The binder covered a broad surface of the target, a DUF695 domain-containing protein from Planctomycetaceae, spanning two exposed strand edges and the helices beside them.

Target sequence: MNPESTPDVLSFWLWFENNLSRLNNFEDHQAELLEELNERLQEVDEGLAFEISRLNSEGIRDLVFSADGMKETFPAVLALIESSPDLPEWTFTPFRQRVDVSEFGLRFGDRELRASDFYFWLQTEDGAIDLIVYVPGLTEENRDELMGAGFILLDMTLGEFDVTLNLRYIDFQPLPEDPEADDLLPLTELPREFDELFNALNEE

Starting minibinder, 81 residues: MYYFGKRGNILIVYLDPDDDDDFDDDSVVFFLIYIDEVARRFKTNLLIVFVPKELVEKLEEEMEEIEEELKEKGITVIFIF

Here is the predicted structure of the unmutated complex.
């Protein structure tokens, strides 16, 4: 890993520091700054994405650098973090982090779902972990949209790092009528079950 | 105020819990114009909108209107709250 050697990373941070006046007032310049952030990050690595928070209760804003689910982009995220300046109004976070999704709802058309209405199955094979997410009401017509929401829920549930690096395959399938009869678990239990399985694999 | 993220061709928008000071009758129109412009730049057909729970009941009609208007433009909306 060579976080300090890329001119594009240094150029990004120089731009960021030169534009702190606008960035610290993000809401007043939002459309311009979103476009500029995207353009500058694409120059570092075309796979980069980002999320920018509101100010927290201490007046600090978080900028999350995301690899957009692509492990090939992980070095760019790490390089940005390692070269990041210490700015009192900002935190810089690598990858989407786990959050508690147990109370999240999802509305799609006439449907309202909870994160706990999604189920999963974890399987090990050849030292790798595969995941199946079972999606309520999944059809061929809505597959792209619900898989999209499912990936966002996964990143929030398990964290982008583990979803991208430590799962070999991820599939989305329709939820069976009685998932508990098939020994499936609600998605909200995935972090615990994944951590247990992952730790067991690395114990040898 | 609207906070932005993305994943692949999915545009992610986070609504601000304090948005009720900025969210009036004209806000839906400005939101649609803003999202259409950003979505075109990111070539997205799917918008994920994170809605703080305290705003869900207040914005029920606006959320339905946003979903309908964006669907006519080929953009599917999913709300997470």
């Amino acid at each position: 890993m060579n976080p300090e050697s890329t001119p594009d990373v240094l150029s990004f941070w120089l731009w960021f520091e030169n534009n702190l006046s606008r960035l610290n007032n993000f809401e007043d310049h939002q459309a311009e700054l979103l476009e500029e952030l995207n353009e500058r990050l694409q120059e570092v690595d075309e796979g980069l994405a980002f999320e920018i928070s509101r100010l927290n209760s201490e007046g600090i804003r978080d900028l999350v650098f995301s690899a957009d689910g692509m492990k090939e982009t992980f070095p760019a995220v790490l390089a940005l973090i390692e070269s990041s300046p210490d700015l009192p109004e900002w935190t810089f976070t690598p990858f989407r982090q786990r959050v508690d999704v147990s109370e999240f709802g999802l509305r799609f058309g006439d449907r309202e779902l909870r994160a706990s209405d999604f189920y999963f199955w974890l399987q090990t094979e050849d030292g790798a972990i595969d995941l199946i997410v079972y999606v309520p009401g999944l059809t061929e017509e809505n597959r792209d949209e619900l898989m999209g929401a499912g990936f966002i829920l996964l990143d929030m549930t398990l964290g982008e790092f583990d979803v991208t690096l430590n799962l070999r395959y991820i599939d989305f399938q329709p939820l069976p009528e009685d998932p508990e009869a098939d020994d499936l678990l609600p998605l909200t239990e995935l972090p615990r079950e994944f951590d247990e399985l992952f730790n067991a694999l690395n114990e040898e | 105020m609207y906070y932005f993220g993305k994943r692949g061709n999915i545009l992610i928008v986070y609504l601000d819990p304090d948005d009720d000071d900025d969210f009036d009758d004209d806000s839906v129109v400005f939101f649609l114009i803003y999202i259409d412009e950003v979505a075109r730049r990111f070539k997205t057909n799917l918008l994920i909108v994170f809605v703080p729970k305290e705003l869900v009941e207040k914005l029920e009609e606006e959320m339905e209107e946003i979903e309908e208007e964006l669907k006519e433009k080929g953009i599917t909306v999913i709300f997470i709250f």

The binder's first strand paired with target Ile52, and its last with target Gly105 and Arg107. All structures and binding effects here were computational estimates, not measurements. Each mutant was built on and compared with the incumbent, the best design so far.

## Mutant 1: I12V, D16R

The bottom line on I12V with D16R was poorer predicted binding. Binder Val12 only grazed target Ile152, against which isoleucine had packed. Arg16 gave up aspartate's salt bridge to target Arg54, plausibly because like charges repel, and merely brushed Glu27 and Gln30. Neither substitution was kept.

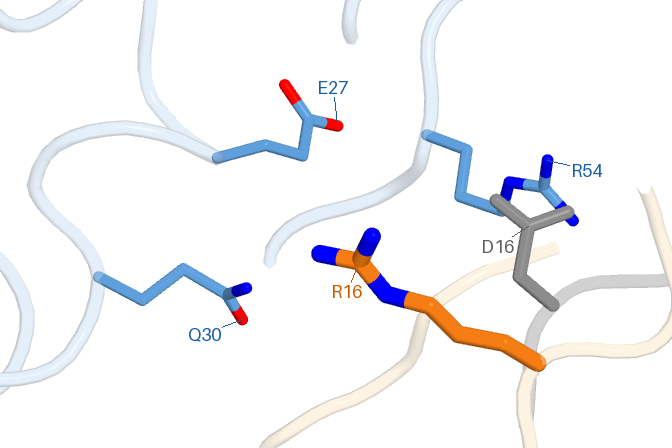
D16R near target Glu27, Gln30 and Arg54, with the old side chain gray, the new one orange and target residues blue. Only one of the repeated predictions is pictured each time, with dashes for its possible hydrogen bonds; the text counts only contacts that most of the models share.

## Mutant 2: F42S, I78R

I'd call F42S with I78R a heavy loser for predicted binding. Binder Phe42 had rested on target Asn38, and Ile78 among target Leu106, Phe108, Glu145 and Ala149. The mutant could not be placed reliably. Forcing a charge into that largely nonpolar pocket was a plausible cause, though F42S may have contributed.

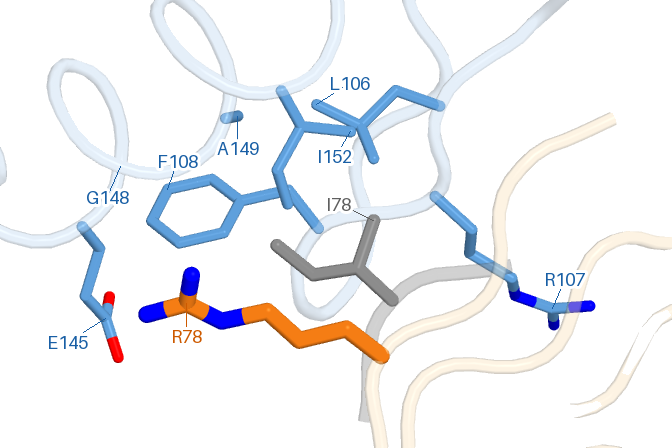
I78R with target residues including Leu106, Phe108, Glu145 and Ala149.

## Mutant 3: R7V, D16E

Here R7V with D16E kept computed binding about steady. Binder Arg7 had packed on target Phe151 and Ile152 and formed a salt bridge with Asp155, but lay near the like-charged Arg96. Valine touched Asp68 instead, so lost attraction and relieved repulsion may have cancelled. Glu16 preserved the bridge to target Arg54. The incumbent stayed.

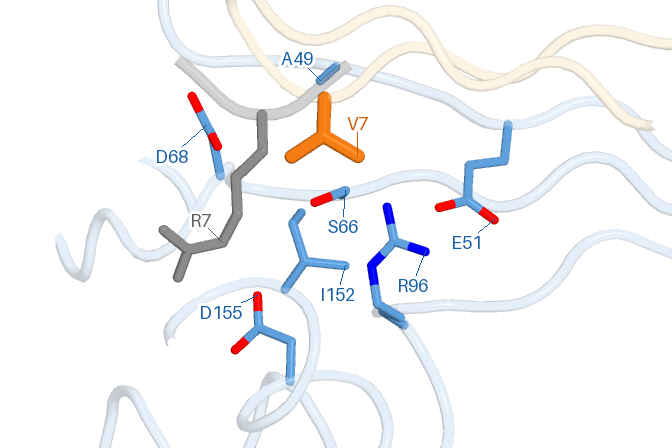
R7V with target residues including Asp68, Arg96, Ile152 and Asp155.

## Mutant 4: I10E, I78D

The I10E/I78D variant was predicted to bind far less strongly. Binder Ile10 had lain against target Gly148, and Ile78 in the pocket by target Leu106 and Phe108. No dependable arrangement emerged. Either new carboxylate could have been costly to bury, with Asp78 also likely to face target Glu145.

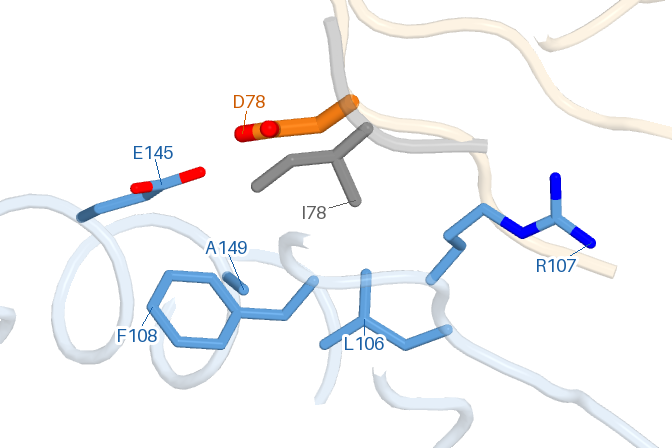
I78D with target Leu106, Arg107, Phe108, Glu145 and Ala149.

## Mutant 5: F81H

For F81H, the bottom line was essentially unchanged predicted binding. At the end of the binder's last strand, histidine lost phenylalanine's packing on target Leu106 but hydrogen-bonded to Glu112. Backbone pairing with target Gly105 survived and perhaps mattered more than the ring's identity. Phe81 stayed.

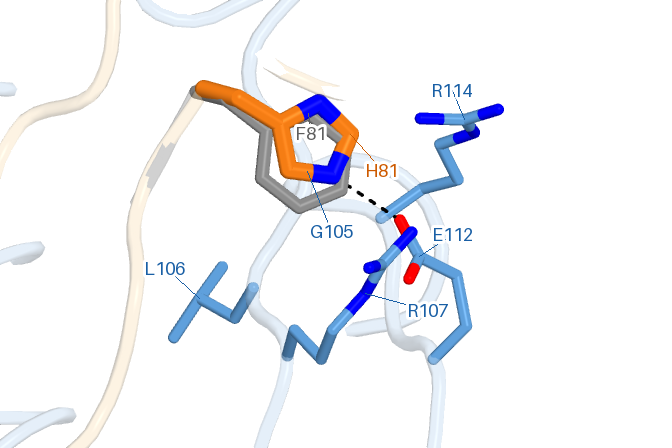
F81H with target Gly105, Leu106, Arg107, Glu112 and Arg114.

## Mutant 6: Y2F, F81Y

I'd call Y2F with F81Y neutral for modelled binding. Binder residue 2 held target Gln30 through its backbone, which needed no side-chain hydroxyl. Tyr81 kept the contacts with target Gly105 and Leu106 and hydrogen-bonded to Glu112, without evident benefit. Neither was adopted.

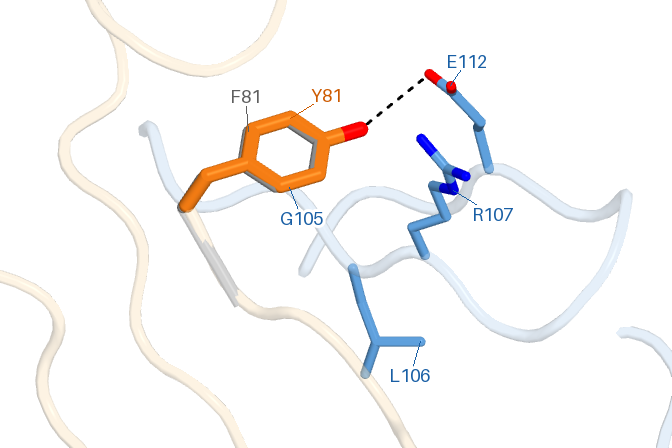
F81Y with target Gly105, Leu106, Arg107 and Glu112.

## Mutant 7: F4N, I78L

Here F4N with I78L lowered predicted binding. Binder Phe4 had packed on target Leu34 and Phe50 and paired its backbone with Ile52, whereas the small, polar asparagine only skimmed the site. Leu78 retained target Leu106 and Phe108 but no longer packed on Glu145 or Ala149. Either loss could have been responsible, and both substitutions were dropped.

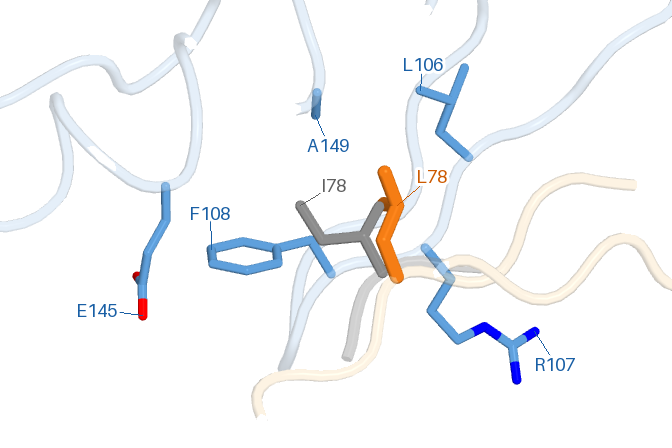
I78L with target Leu106, Arg107, Phe108, Glu145 and Ala149.

## Mutant 8: Y34F, T76S

The Y34F/T76S variant was expected to bind about as strongly as the incumbent, which stayed. In the binder's first helix, Phe34 packed on target Ala31 and Leu34 as tyrosine had. Ser76, lacking threonine's methyl, lost target Phe108 but kept the hydrogen bond to Glu145.

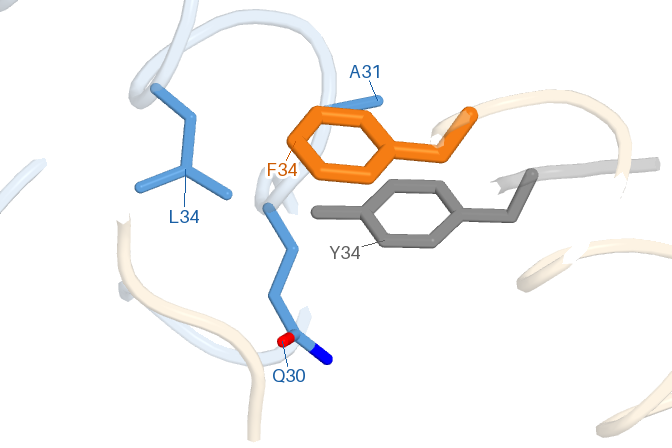
Y34F with target Gln30, Ala31 and Leu34.

## Mutant 9: M1Q, Y3R

M1Q with Y3R came down to poorer predicted binding. Binder Gln1 added hydrogen bonds to target Glu27 and the Arg54 backbone. Arg3 lay along target Glu51, Ile52 and Ser53 without a salt bridge, giving up tyrosine's contacts with Phe26, Glu27 and Arg54. Binder Lys6 also lost its bridge to target Asp68. These losses may have outweighed the gains, and the pair was discarded.

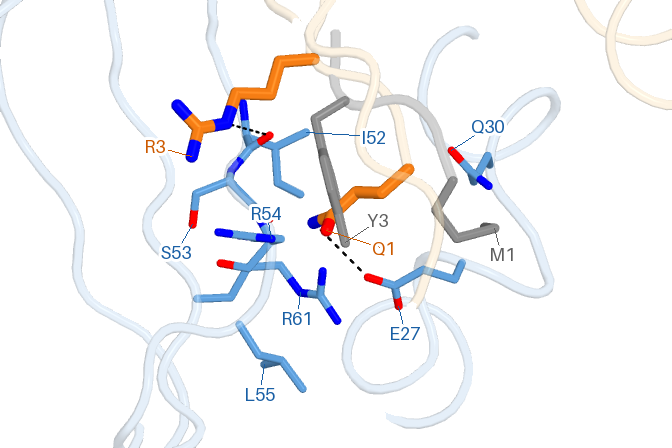
M1Q and Y3R with target residues including Glu27, Ile52, Ser53 and Arg54.

## Mutant 10: R7Y

I'd call R7Y a winner for predicted binding. Tyrosine in the binder's first strand gave up the salt bridge to target Asp155 but packed on Ala49, Glu51, Ser66, Asp68 and Ile152, and hydrogen-bonded to Glu51 and Arg96. Neighboring Lys6 gained backbone pairing with target Phe50. Valine had also removed the charge near Arg96, with no net gain in mutant 3, so the ring and hydroxyl probably made the difference. This became the incumbent.

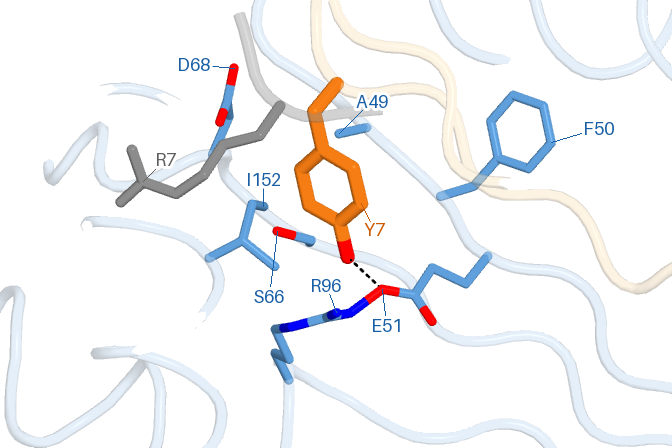
R7Y with target residues including Ala49, Glu51, Asp68 and Arg96.

## Mutant 11: T76S, V77T

Here T76S with V77T raised computed binding, and both were carried forward. Binder Ser76 again kept the hydrogen bond to target Glu145 and lost Phe108, while Ile78 regained packing on Glu145. Thr77, like valine, hardly reached target Arg107 or Phe108. These small shifts did not clearly explain the gain.

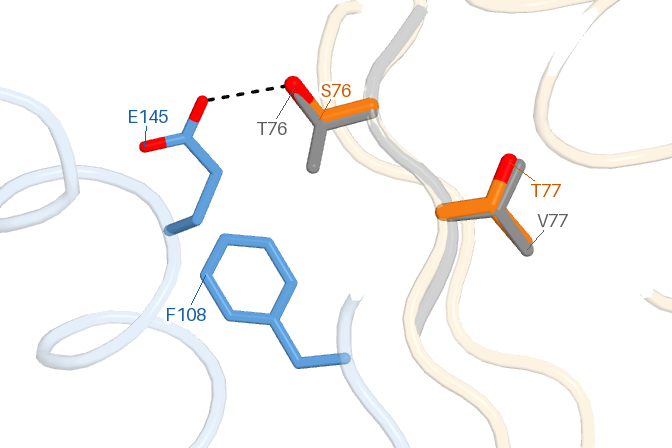
T76S and V77T with target Phe108 and Glu145.

## Mutant 12: Y3R, Y34F

The Y3R/Y34F variant was predicted to bind more strongly and became the incumbent. Binder Arg3 surrendered tyrosine's contacts with target Glu27 and Arg54 but, unlike in mutant 9, formed a salt bridge with Glu51. Phe34 exchanged a hydrogen bond to target Gln30 for packing on Gln30 and Ala31. Both substitutions had appeared earlier without a gain, so their value seemed to depend on the surrounding sequence.

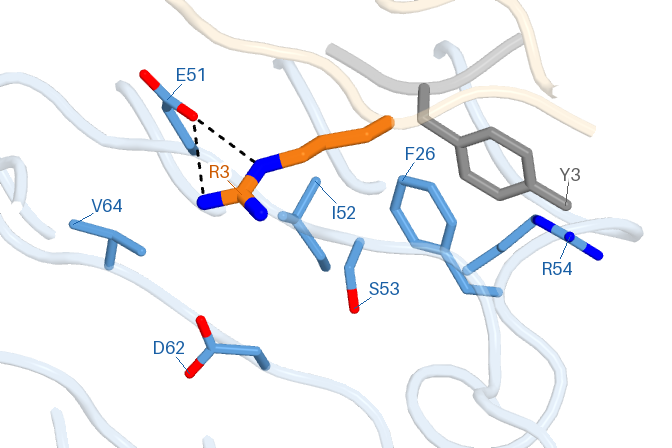
Y3R with target residues including Glu51, Ser53 and Arg54.

## Mutant 13: V29I

The bottom line on V29I was no real change in predicted binding. Neither side chain at this position in the binder's first helix made lasting contact with the target, so the extra carbon presumably had nothing to offer. Val29 stayed.

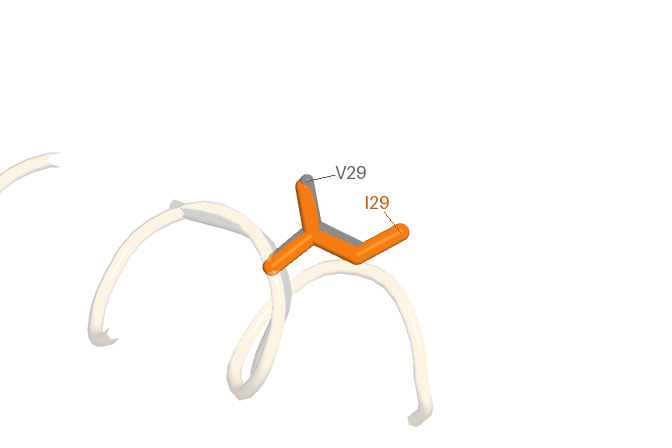
V29I, with no target residue close enough to be drawn.

## Mutant 14: Y7K, F50L

I'd call Y7K with F50L a severe loser for modelled binding. Binder Lys7 retained only target Asp68, losing the hydrogen bonds to Glu51 and Arg96, and Leu50 lost phenylalanine's contact with target Met156. Binder Phe4 also came unpaired from target Ile52. Removing both rings apparently unseated the first strand, though their separate effects were unresolved. The incumbent held.

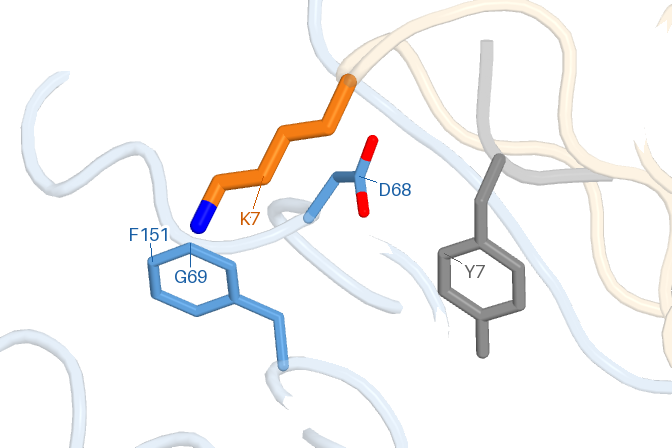
Y7K, with the old binder laid onto the new pose, near target Asp68, Gly69 and Phe151.

## Mutant 15: I12V, D16E

Here I12V with D16E raised predicted binding, and both were kept. Binder Val12 lost its contact with target Ile152, while Glu16 maintained the salt bridge to Arg54. Binder Asp19 and the Met1 backbone now engaged that arginine too, possibly explaining the gain. The contrast with mutant 1 suggested that the positive charge at 16 had been the problem there, although the backgrounds differed.

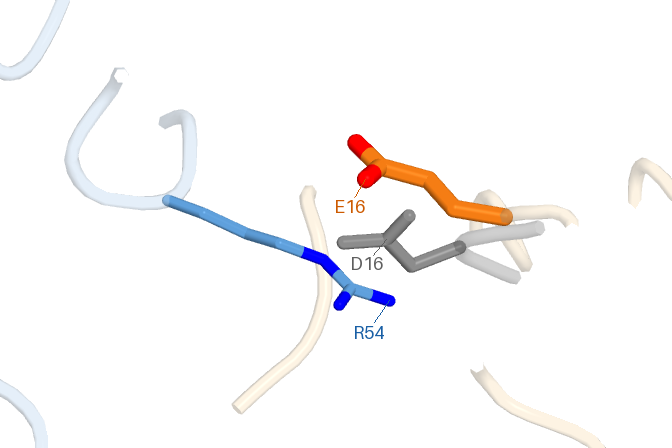
D16E with target Arg54.

## Mutant 16: F81Y

The F81Y variant was expected to bind about as strongly as the incumbent. Binder Tyr81 kept its backbone pairing with target Gly105 and its packing on Leu106, but lost phenylalanine's contacts with Arg107 and Glu112, apparently at little cost. Phe81 stayed.

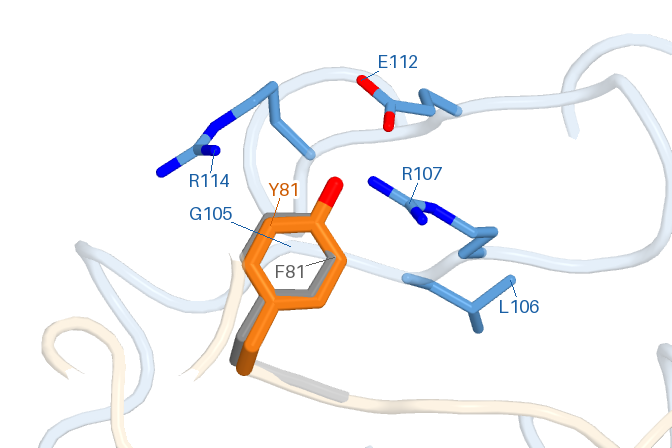
F81Y with target Gly105, Leu106, Arg107, Glu112 and Arg114.

## What the predictions favored

The best design was mutant 15, carrying Y3R, R7Y, I12V, D16E, Y34F, T76S and V77T. It was predicted to bind far better than the start, with a confidently modelled interface.

Final sequence: MYRFGKYGNILVVYLEPDDDDDFDDDSVVFFLIFIDEVARRFKTNLLIVFVPKELVEKLEEEMEEIEEELKEKGISTIFIF

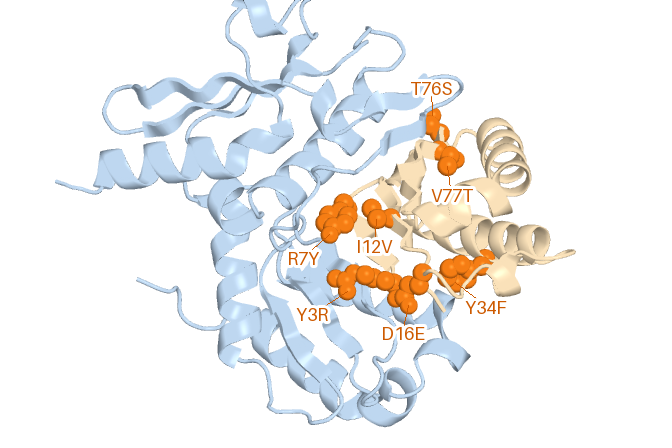
The final complex, with the target pale blue, the binder pale orange and side chains that differ from the start as orange spheres.

The predictions favored backbone pairing at both target strand edges: binder Phe4 and Lys6 with target Ile52 and Phe50, and binder Phe79 and Phe81 with target Arg107 and Gly105. The clearest side-chain preference was tyrosine at binder position 7, linking target Glu51 and Arg96.

Paired substitutions also pointed to isoleucine at 78 for the pocket by target Leu106 and Phe108, aromatic rings at 4 and 50, an acid at 16 facing target Arg54, and a small hydroxyl side chain at 76 for target Glu145. Arginine at 3 appeared useful only when it bridged to target Glu51. Binder positions 2, 29 and 81 tolerated the conservative changes tried.

The changes to avoid, all seen only in pairs, were charges at binder positions 10 or 78, arginine at 16, lysine at 7, and smaller replacements for Phe4, Phe42 or Phe50.